# Substitutions in an antibody Fv against a HicB-like antitoxin

The target is a HicB-like antitoxin domain-containing protein from Cyanobacteriota.

Target sequence: MNYRYSLLIQWSEEDKLYLVTLPEFAQLAMQPCSYGHSYEEAIANAQEAIAGYLEYCQEEGLTPPSPSSVAA

Starting Fv, numbered sequentially along each chain: VH: EVQLVQSGAEVKKPGESLKISCKGSGYTSTYVEIGWVRQMPGKGLEWMGIIDIRNSDTRYSPSFQGQVTISADKSITTAYLQWSSLKASDTAMYYCARRRKYFPKLRKFLWGQGTLVTVSS VL: DIVMTQTPLSSPVTLGQPASISCRSSQSLYSRAFGNSLSWLQQRPGQPPRLLIYEASNRASGVPDRFSGSGAGTDFTLKISRVEAEDVGVYYCMQTFQLPFTFGGGTKVEIK

Modelled complex:
């Protein structure tokens, strides 16, 4: 499962959690996509969230956002 | 059409075992959670427990811990609710409900049609 | 466990008039990650529960706009602006903030 979406991981003092957002999904009003108590957990949960969303898109006939290039 | 299809109504005697099912139809995703809800005749809704289909992580309400078994078969997108020894007080309507695990907009519960379980002598 | 207190228990309403249902939780249902984890369900006689409102105020697909949800934290309200005959049934609030998930006691909406 090697997805190419960007991950933005930010600490939330209110939640005491790392929150993950996907910059490519900014226009979908679906942030954050996941969270975790560590960087490792937050990343693993983000990968699971992405996998589930791509299956949702396939089921619904939706086109998921394209991954962006680095030097954008 | 995306829906949850539950197994048919059951008439049982006290002491018998039972396993009822909740099958996802119109989707194949295993990144979902399935919950079970009891509604006793004329009463409100009671949360029984929930299972993550992909990894089988299961969490029971305290009052149902040890009273039922929740399990899943991810290869057929199906969750199960099981009693080893039914009691007359298990007579109720049982609903399953599915949600996606992540993305707040996708975490809405979709409800099954219900399975009536009648336990009487 | 989070206790959900729902009022009124019964709401007899004249057709075309508004109905208002209150739900109060024993602790806040808000998180920054998921907003207010409160749903409203409709159960028509002899039918399974149907999702009406999620995240306190968002209507589910296919739900008429006469249904609206409001509130945050511990106090939530479901309003039906103009009750129709098909709105008869029992309405539940449900918290999905923490396990075990819990429901309000239900409000029976009926035509008088």
């Amino acid at each position: 499962m090697n997805y190419r979406y960007s991950l933005l991981i930010q600490w939330s003092e209110e939640d005491k959690l790392y929150l993950v957002t996907l910059p490519e999904f900014a226009q979908l009003a679906m942030q954050p996509c996941s969270y975790g108590h560590s960087y490792e957990e937050a990343i693993a949960n983000a990968q699971e969230a992405i996998a589930g969303y791509l299956e949702y898109c396939q089921e619904e006939g939706l086109t998921p956002p394209s991954p962006s290039s680095v030097a954008a | 059409e995306v829906q949850l299809v539950q197994s048919g109504a059951e008439v049982k005697k006290p002491g018998e075992s039972l396993k009822i099912s909740c099958k996802g139809s119109g989707y194949t995703s295993t990144y979902v959670e399935i919950g079970w809800v009891r509604q006793m005749p004329g009463k409100g809704l009671e949360w029984m427990g929930i299972i993550d289909i992909r990894n089988s992580d299961t969490r029971y309400s305290p009052s149902f811990q040890g009273q039922v078994t929740i399990s899943a078969d991810k290869s057929i997108t199906t969750a199960y609710l099981q009693w080893s020894s039914l009691k007359a007080s298990d007579t109720a309507m049982y609903y399953c409900a599915r949600r996606r695990k992540y993305f707040p907009k996708l975490r809405k519960f979709l409800w099954g049609q219900g399975t009536l379980v009648t336990v009487s002598s | 466990d989070i206790v959900m207190t729902q009022t009124p228990l019964s709401s007899p309403v004249t057709l075309g008039q508004p109905a208002s249902i209150s739900c109060r939780s024993s602790q806040s249902l808000y998180s920054r990650a998921f907003g207010n984890s409160l749903s409203w369900l409709q159960q028509r006689p002899g039918q399974p529960p149907r999702l009406l409102i999620y995240e306190a105020s968002n209507r589910a697909s296919g739900v008429p706009d006469r249904f609206s949800g409001s509130g945050a934290g511990t106090d939530f309200t479901l309003k039906i602006s103009r009750v129709e005959a098909e709105d008869v049934g029992v309405y539940y609030c449900m918290q999905t903030f923490q396990l075990p998930f819990t429901f309000g006691g239900g409000t029976k909406v009926e035509i008088k």

All structures and outcomes here come from computational predictions, not measurements.

## Heavy F103A

In the starting design, our first template, heavy Phe103 packs against target Phe25, Met30, Cys33, Ala49 and Tyr53 and shares a backbone hydrogen bond with Cys33. Can alanine stand in?

Result: The mutant is a poorer predicted binder. It cannot be placed reliably, probably because a methyl group leaves this hydrophobic pocket unfilled.

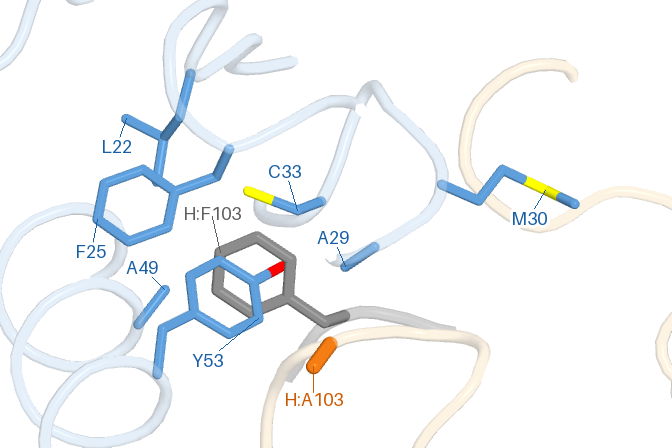
Heavy F103A near target Phe25, Cys33 and Tyr53, with the old side chain gray, the new one orange and target residues blue. These views use one predicted model apiece and draw its polar contacts as dashes; the text follows the consensus of the predictions, so the two can differ.

## Heavy Y31R + F103L

Heavy Tyr31 rests on target Glu48 and Ala51. What if it becomes arginine while leucine replaces pocket-filling heavy Phe103?

Result: Predicted binding is about the same. Arginine forms salt bridges with target Glu48 and Glu55, while leucine touches Ala49, Gly52 and Tyr53 but loses the Cys33 bond. Gains may offset losses.

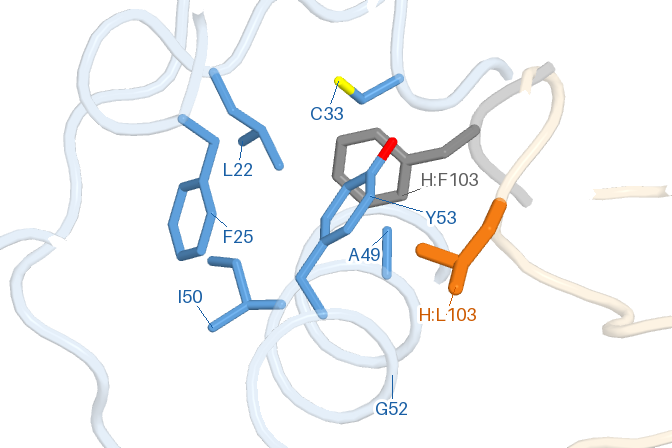
Heavy F103L among target Ala49, Gly52 and Tyr53.

## Heavy T30H

Heavy Thr30 has no consistent target contact. What does a larger histidine do?

Result: The mutant scores level with the template. Histidine only grazes target Glu55, apparently adding little.

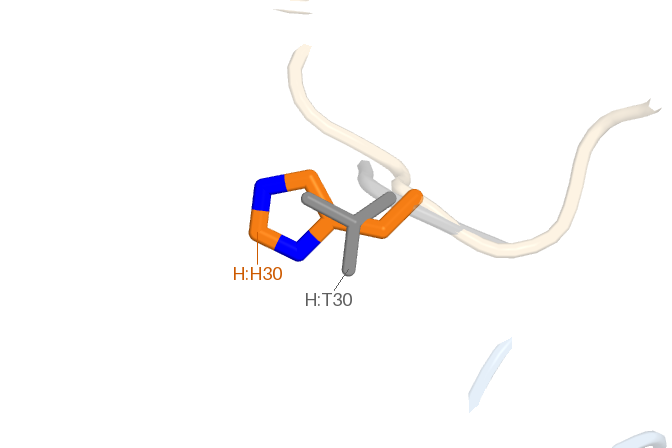
Heavy T30H, with no target residue near enough to draw.

## Heavy R100E + Y102L

Heavy Arg100 lies against target Tyr56 and pairs with Glu59. Heavy Tyr102 contacts target Ser34 and Ala49 and hydrogen-bonds to Asn45 and Glu48. How do glutamate and leucine compare?

Result: The pair is computed to be unfavorable, leaving the pose uncertain. Charge repulsion, lost hydrogen bonds or both could be responsible.

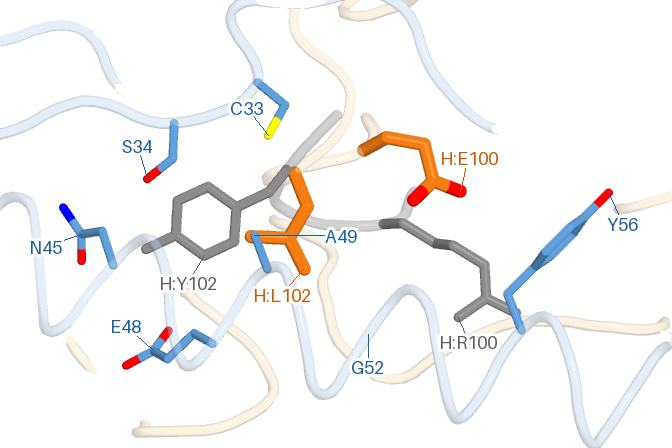
Heavy R100E + Y102L near target Asn45, Glu48 and Tyr56.

## Heavy Y27H

Heavy Tyr27 leans on target Glu59. What happens with histidine's smaller ring?

Result: The modelled interaction gets stronger, and this mutant becomes the template. Histidine keeps that contact, while light Ala33 gains a backbone hydrogen bond to target Asp15. The local contacts do not explain the improvement.

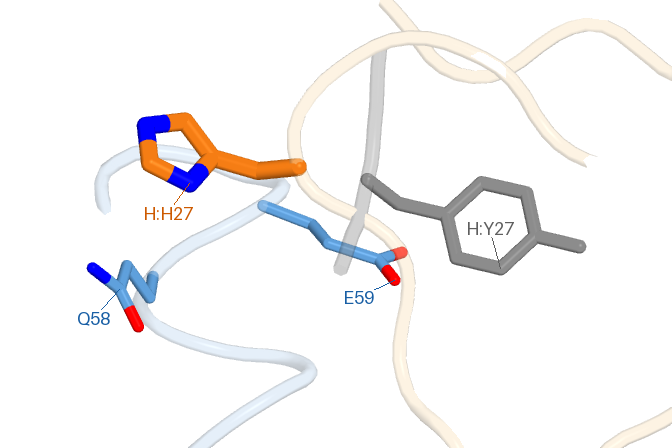
Heavy Y27H beside target Gln58 and Glu59.

## Heavy K101N + F103I

Heavy Lys101 makes a salt bridge with target Glu48, and heavy Phe103 occupies the hydrophobic pocket. Can asparagine and isoleucine take over?

Result: The mutant scores far below the template and has no dependable pose. Losing the charge could hurt, as could fitting a branched side chain where a flat ring sat.

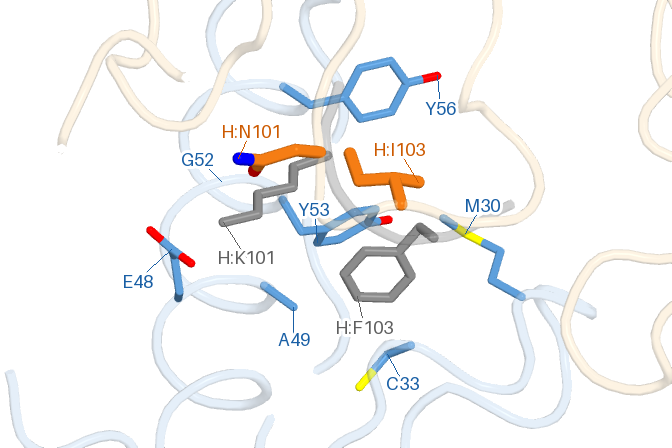
Heavy K101N + F103I laid onto the template's pose, near target Glu48, Ala49 and Tyr53.

## Light R32L

Light Arg32, in CDR-L1, touches target Leu19 and hydrogen-bonds to Asp15 through its backbone. Does an uncharged leucine change things?

Result: Predicted binding hardly moves. Leucine merely brushes the same area, suggesting that the charge is dispensable.

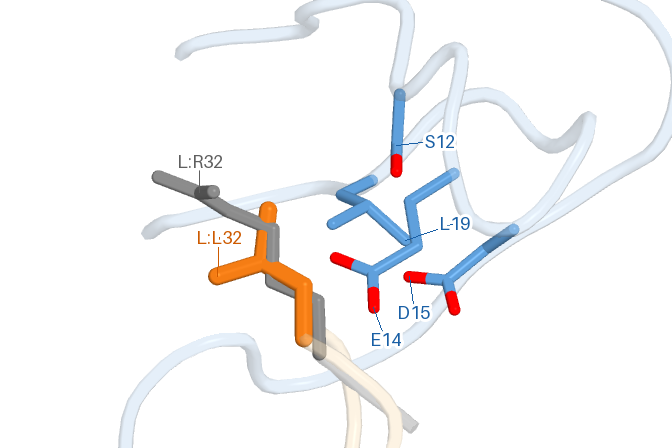
Light R32L near target Glu14, Asp15 and Leu19.

## Heavy S29N

Heavy Ser29 hydrogen-bonds to target Glu55 and, through its backbone, to Glu59. How does asparagine fare?

Result: The substitution is computed to be neutral. Asparagine still lies against target Glu55 and bonds to it through the backbone, perhaps an even trade.

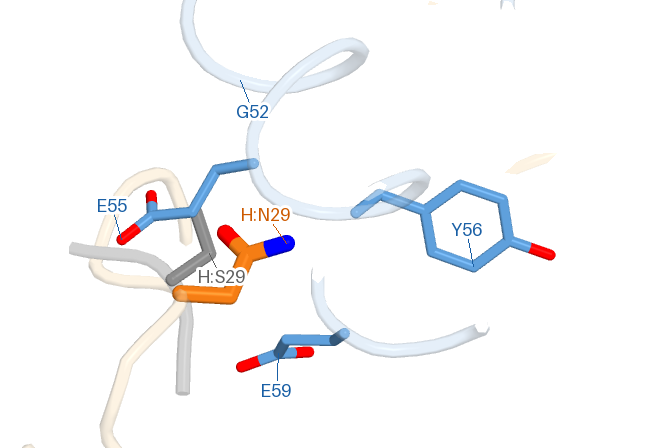
Heavy S29N beside target Glu55 and Glu59.

## Heavy Y102R

Heavy Tyr102 sits against target Ser34 and Ala49, bonding to Asn45 and Glu48. Would arginine suit this partly acidic site?

Result: The substitution is predicted to diminish binding sharply, and no clear pose emerges. A complementary charge apparently cannot replace the ring's shape and its positioned hydroxyl.

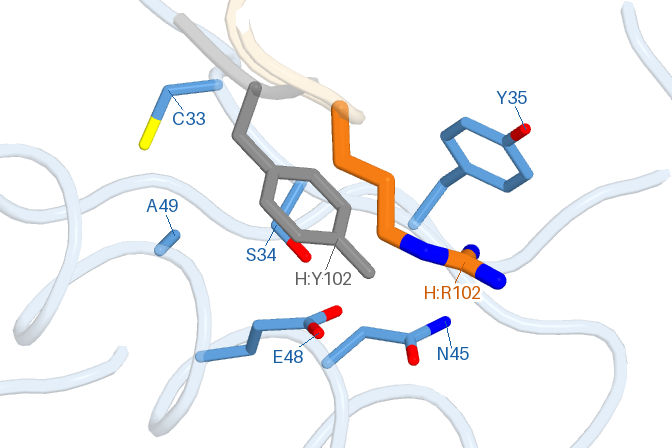
Heavy Y102R among target Ser34, Asn45 and Glu48.

## Heavy S29N + light S31H

Heavy Ser29 bonds to target Glu55 and Glu59, while light Ser31 skims target Asp15. What if both grow, to asparagine and histidine?

Result: The modelled interaction holds steady. Asparagine bonds to target Glu59 and histidine settles against Asp15, but light Ala33 loses its bond to that aspartate, possibly cancelling any gain.

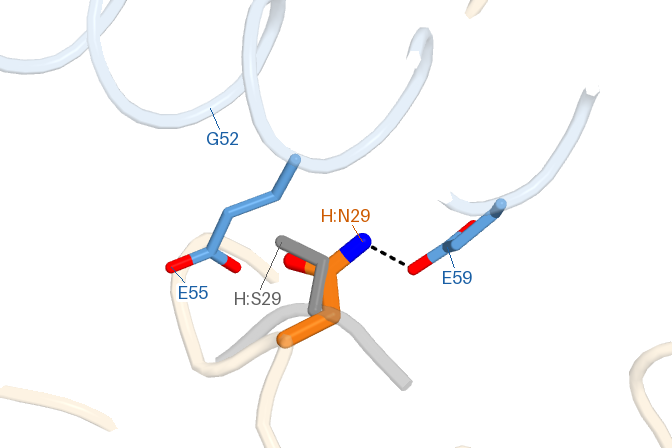
Heavy S29N near target Gly52, Glu55 and Glu59.

## Heavy F103Y

Heavy Phe103 is surrounded by target Leu22, Phe25, Met30, Cys33, Ala49 and Tyr53. What does adding a hydroxyl do?

Result: This is a much poorer predicted binder, with no trustworthy placement. The pocket probably lacks the room or the polar partner that a buried hydroxyl needs.

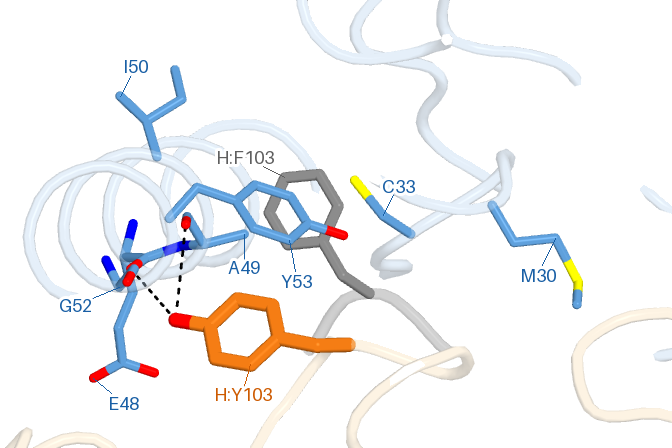
Heavy F103Y near target Cys33, Ala49 and Tyr53.

## Heavy S29G + light R32L

Heavy Ser29 bonds to target Glu55 and Glu59, and light Arg32 contacts target Asp15 and Leu19. What do glycine and leucine do together?

Result: The mutant scores far above the template and replaces it. Leucine keeps the old contacts. Glycine scarcely reaches target Glu55, which gains a salt bridge from heavy Arg100 and a backbone bond from heavy Tyr31. Since light R32L alone is neutral, glycine may be letting the heavy loops settle against the target helix, though it is never tested alone.

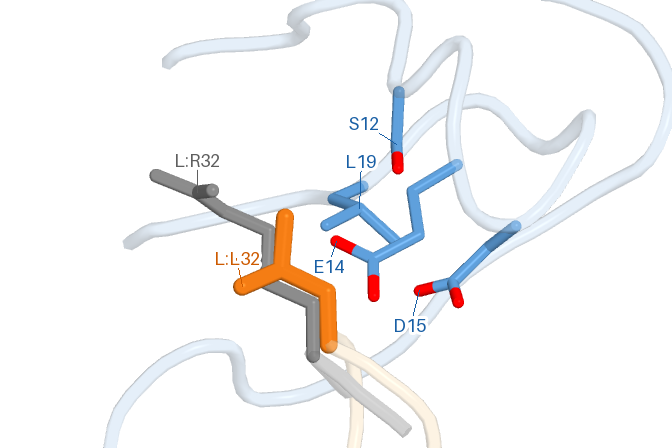
Light R32L beside target Asp15 and Leu19.

## Light S31P

Light Ser31 makes only glancing contact with target Asp15. How does a rigid proline fit?

Result: The modelled interaction gets much weaker. Proline grazes target Glu14, and heavy Arg100 loses its bonds to target Gly52 and Glu55. Constraining this loop's backbone may shift how the whole Fv sits.

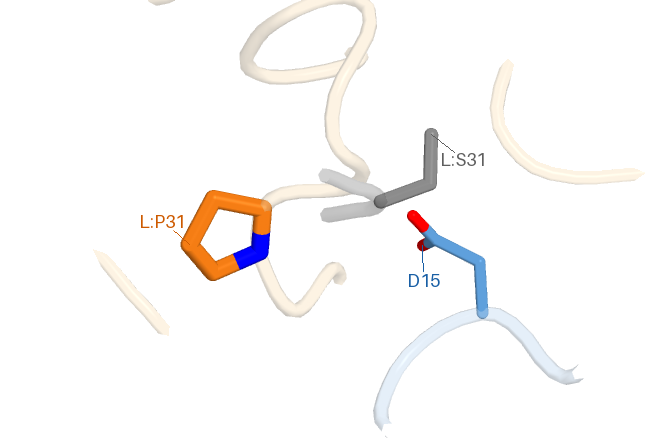
Light S31P near target Asp15.

## Light L32G

Light Leu32 touches target Leu19 and bonds to Asp15 through its backbone. What if glycine removes the side chain?

Result: Predicted binding is essentially unchanged. The packing disappears but the hydrogen bond survives, so the backbone seems to be what counts here.

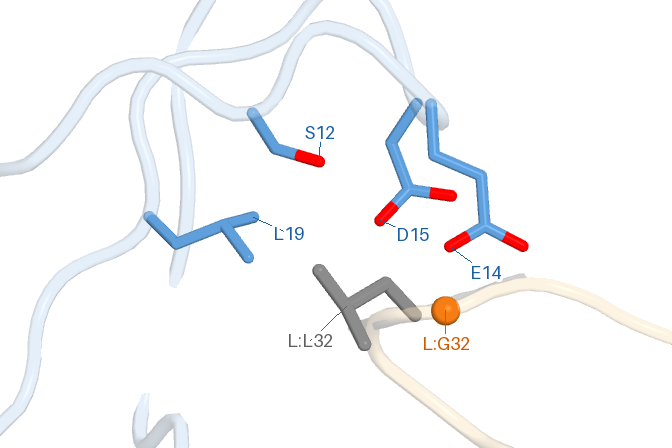
Light L32G near target Asp15 and Leu19.

## Heavy R100S

Heavy Arg100 now bridges target Glu55 and Glu59, lies on Tyr56 and bonds to the Gly52 backbone. Will serine serve?

Result: The substitution is computed to be strongly unfavorable. Serine makes no lasting contact, presumably lacking the reach and charge that this acidic helix favors.

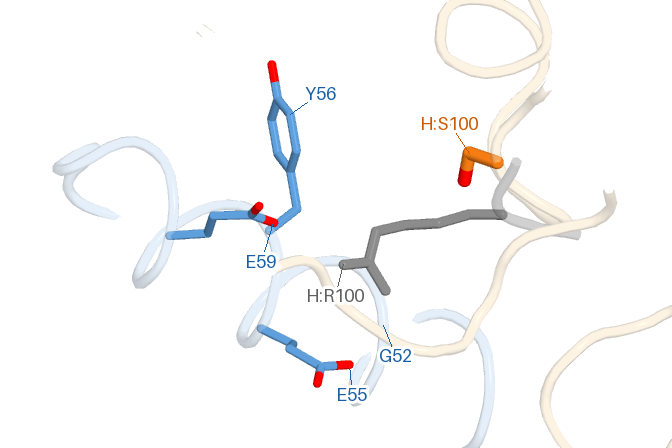
Heavy R100S facing target Gly52, Glu55, Tyr56 and Glu59.

## Light G35R

Light Gly35 has no stable contact with the target. What happens with a long arginine here?

Result: It is predicted to boost binding greatly and joins the template. Arginine lies against target Met30 and hydrogen-bonds to the Gln31 backbone, while light Ser31 and Leu32 gain bonds to target Asp15 and Glu14, respectively. The likely benefit is reach, since the arginine forms no salt bridge with the target.

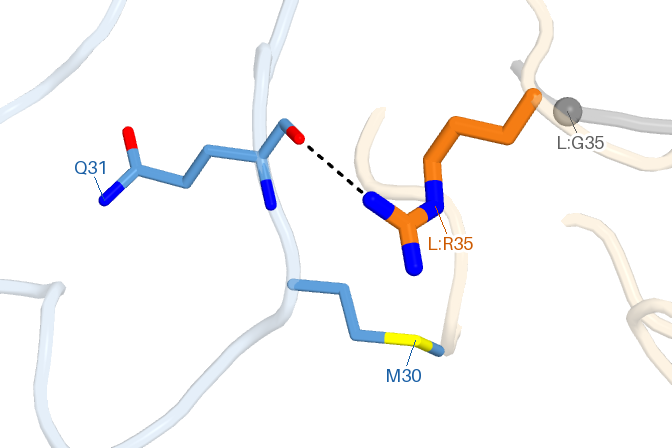
Light G35R beside target Met30 and Gln31.

## Heavy R100Q + L106Y

Heavy Arg100 pairs with target Glu55 and Glu59, and heavy Leu106 rests on target Tyr53 and Tyr56. How do glutamine and tyrosine compare?

Result: The mutant scores far below the template. Tyrosine keeps leucine's partners and adds target Met30, but glutamine only brushes Gly52 and Tyr56. The lost salt bridges are the likelier cause, given heavy R100S, although the two substitutions are not separated.

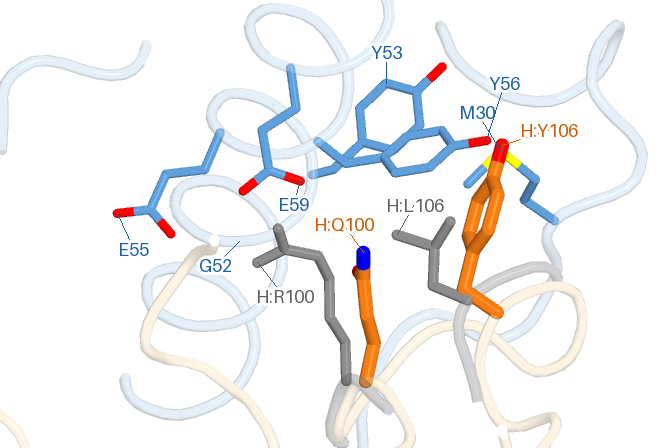
Heavy R100Q + L106Y near target Met30, Glu55, Tyr56 and Glu59.

## Heavy T30H on the current template

Heavy Thr30 now bonds to target Glu55 through its backbone. Does histidine behave differently in this setting?

Result: Again the substitution is computed to be neutral. The bond persists, probably because it needs no particular side chain.

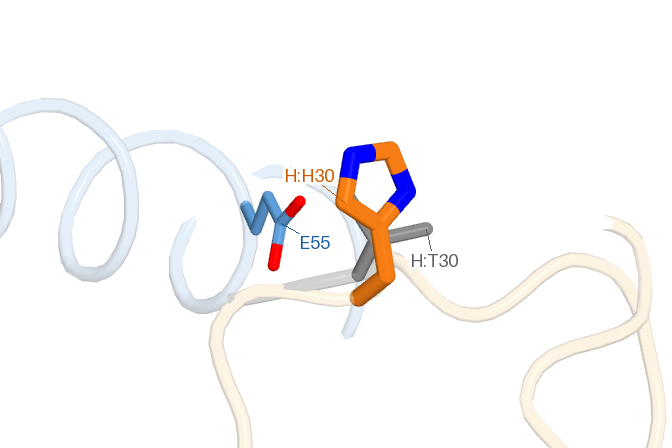
Heavy T30H beside target Glu55.

## The final design and what the predictions favor

The best design carries heavy Y27H + S29G and light R32L + G35R, and is a far better predicted binder than the start.

Final sequence: VH: EVQLVQSGAEVKKPGESLKISCKGSGHTGTYVEIGWVRQMPGKGLEWMGIIDIRNSDTRYSPSFQGQVTISADKSITTAYLQWSSLKASDTAMYYCARRRKYFPKLRKFLWGQGTLVTVSS VL: DIVMTQTPLSSPVTLGQPASISCRSSQSLYSLAFRNSLSWLQQRPGQPPRLLIYEASNRASGVPDRFSGSGAGTDFTLKISRVEAEDVGVYYCMQTFQLPFTFGGGTKVEIK

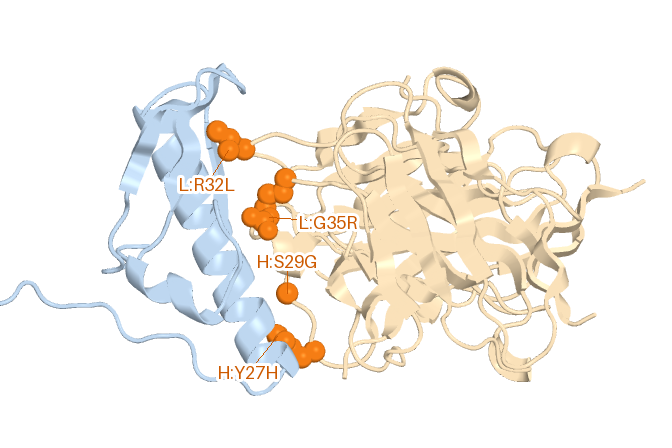
The final complex, with the target pale blue, the binder pale orange and side chains that differ from the start as orange spheres.

The predictions favor an interface built on CDR-H3: phenylalanine at heavy 103 for the hydrophobic pocket, tyrosine at heavy 102 for packing and a hydrogen bond to target Asn45, and arginine at heavy 100 to span target Glu55 and Glu59.

Around that core, they favor arginine at light 35 reaching target Met30 and Gln31, histidine at heavy 27 and probably glycine at heavy 29. Heavy 30 and light 32 bond through their backbones and tolerate the side chains tried.

They argue against proline at light 31, removing the long positive side chain at heavy 100, and trading away the ring at heavy 102. At heavy 103, both alanine and tyrosine are disfavored, and leucine's tolerance is seen only alongside heavy Y31R.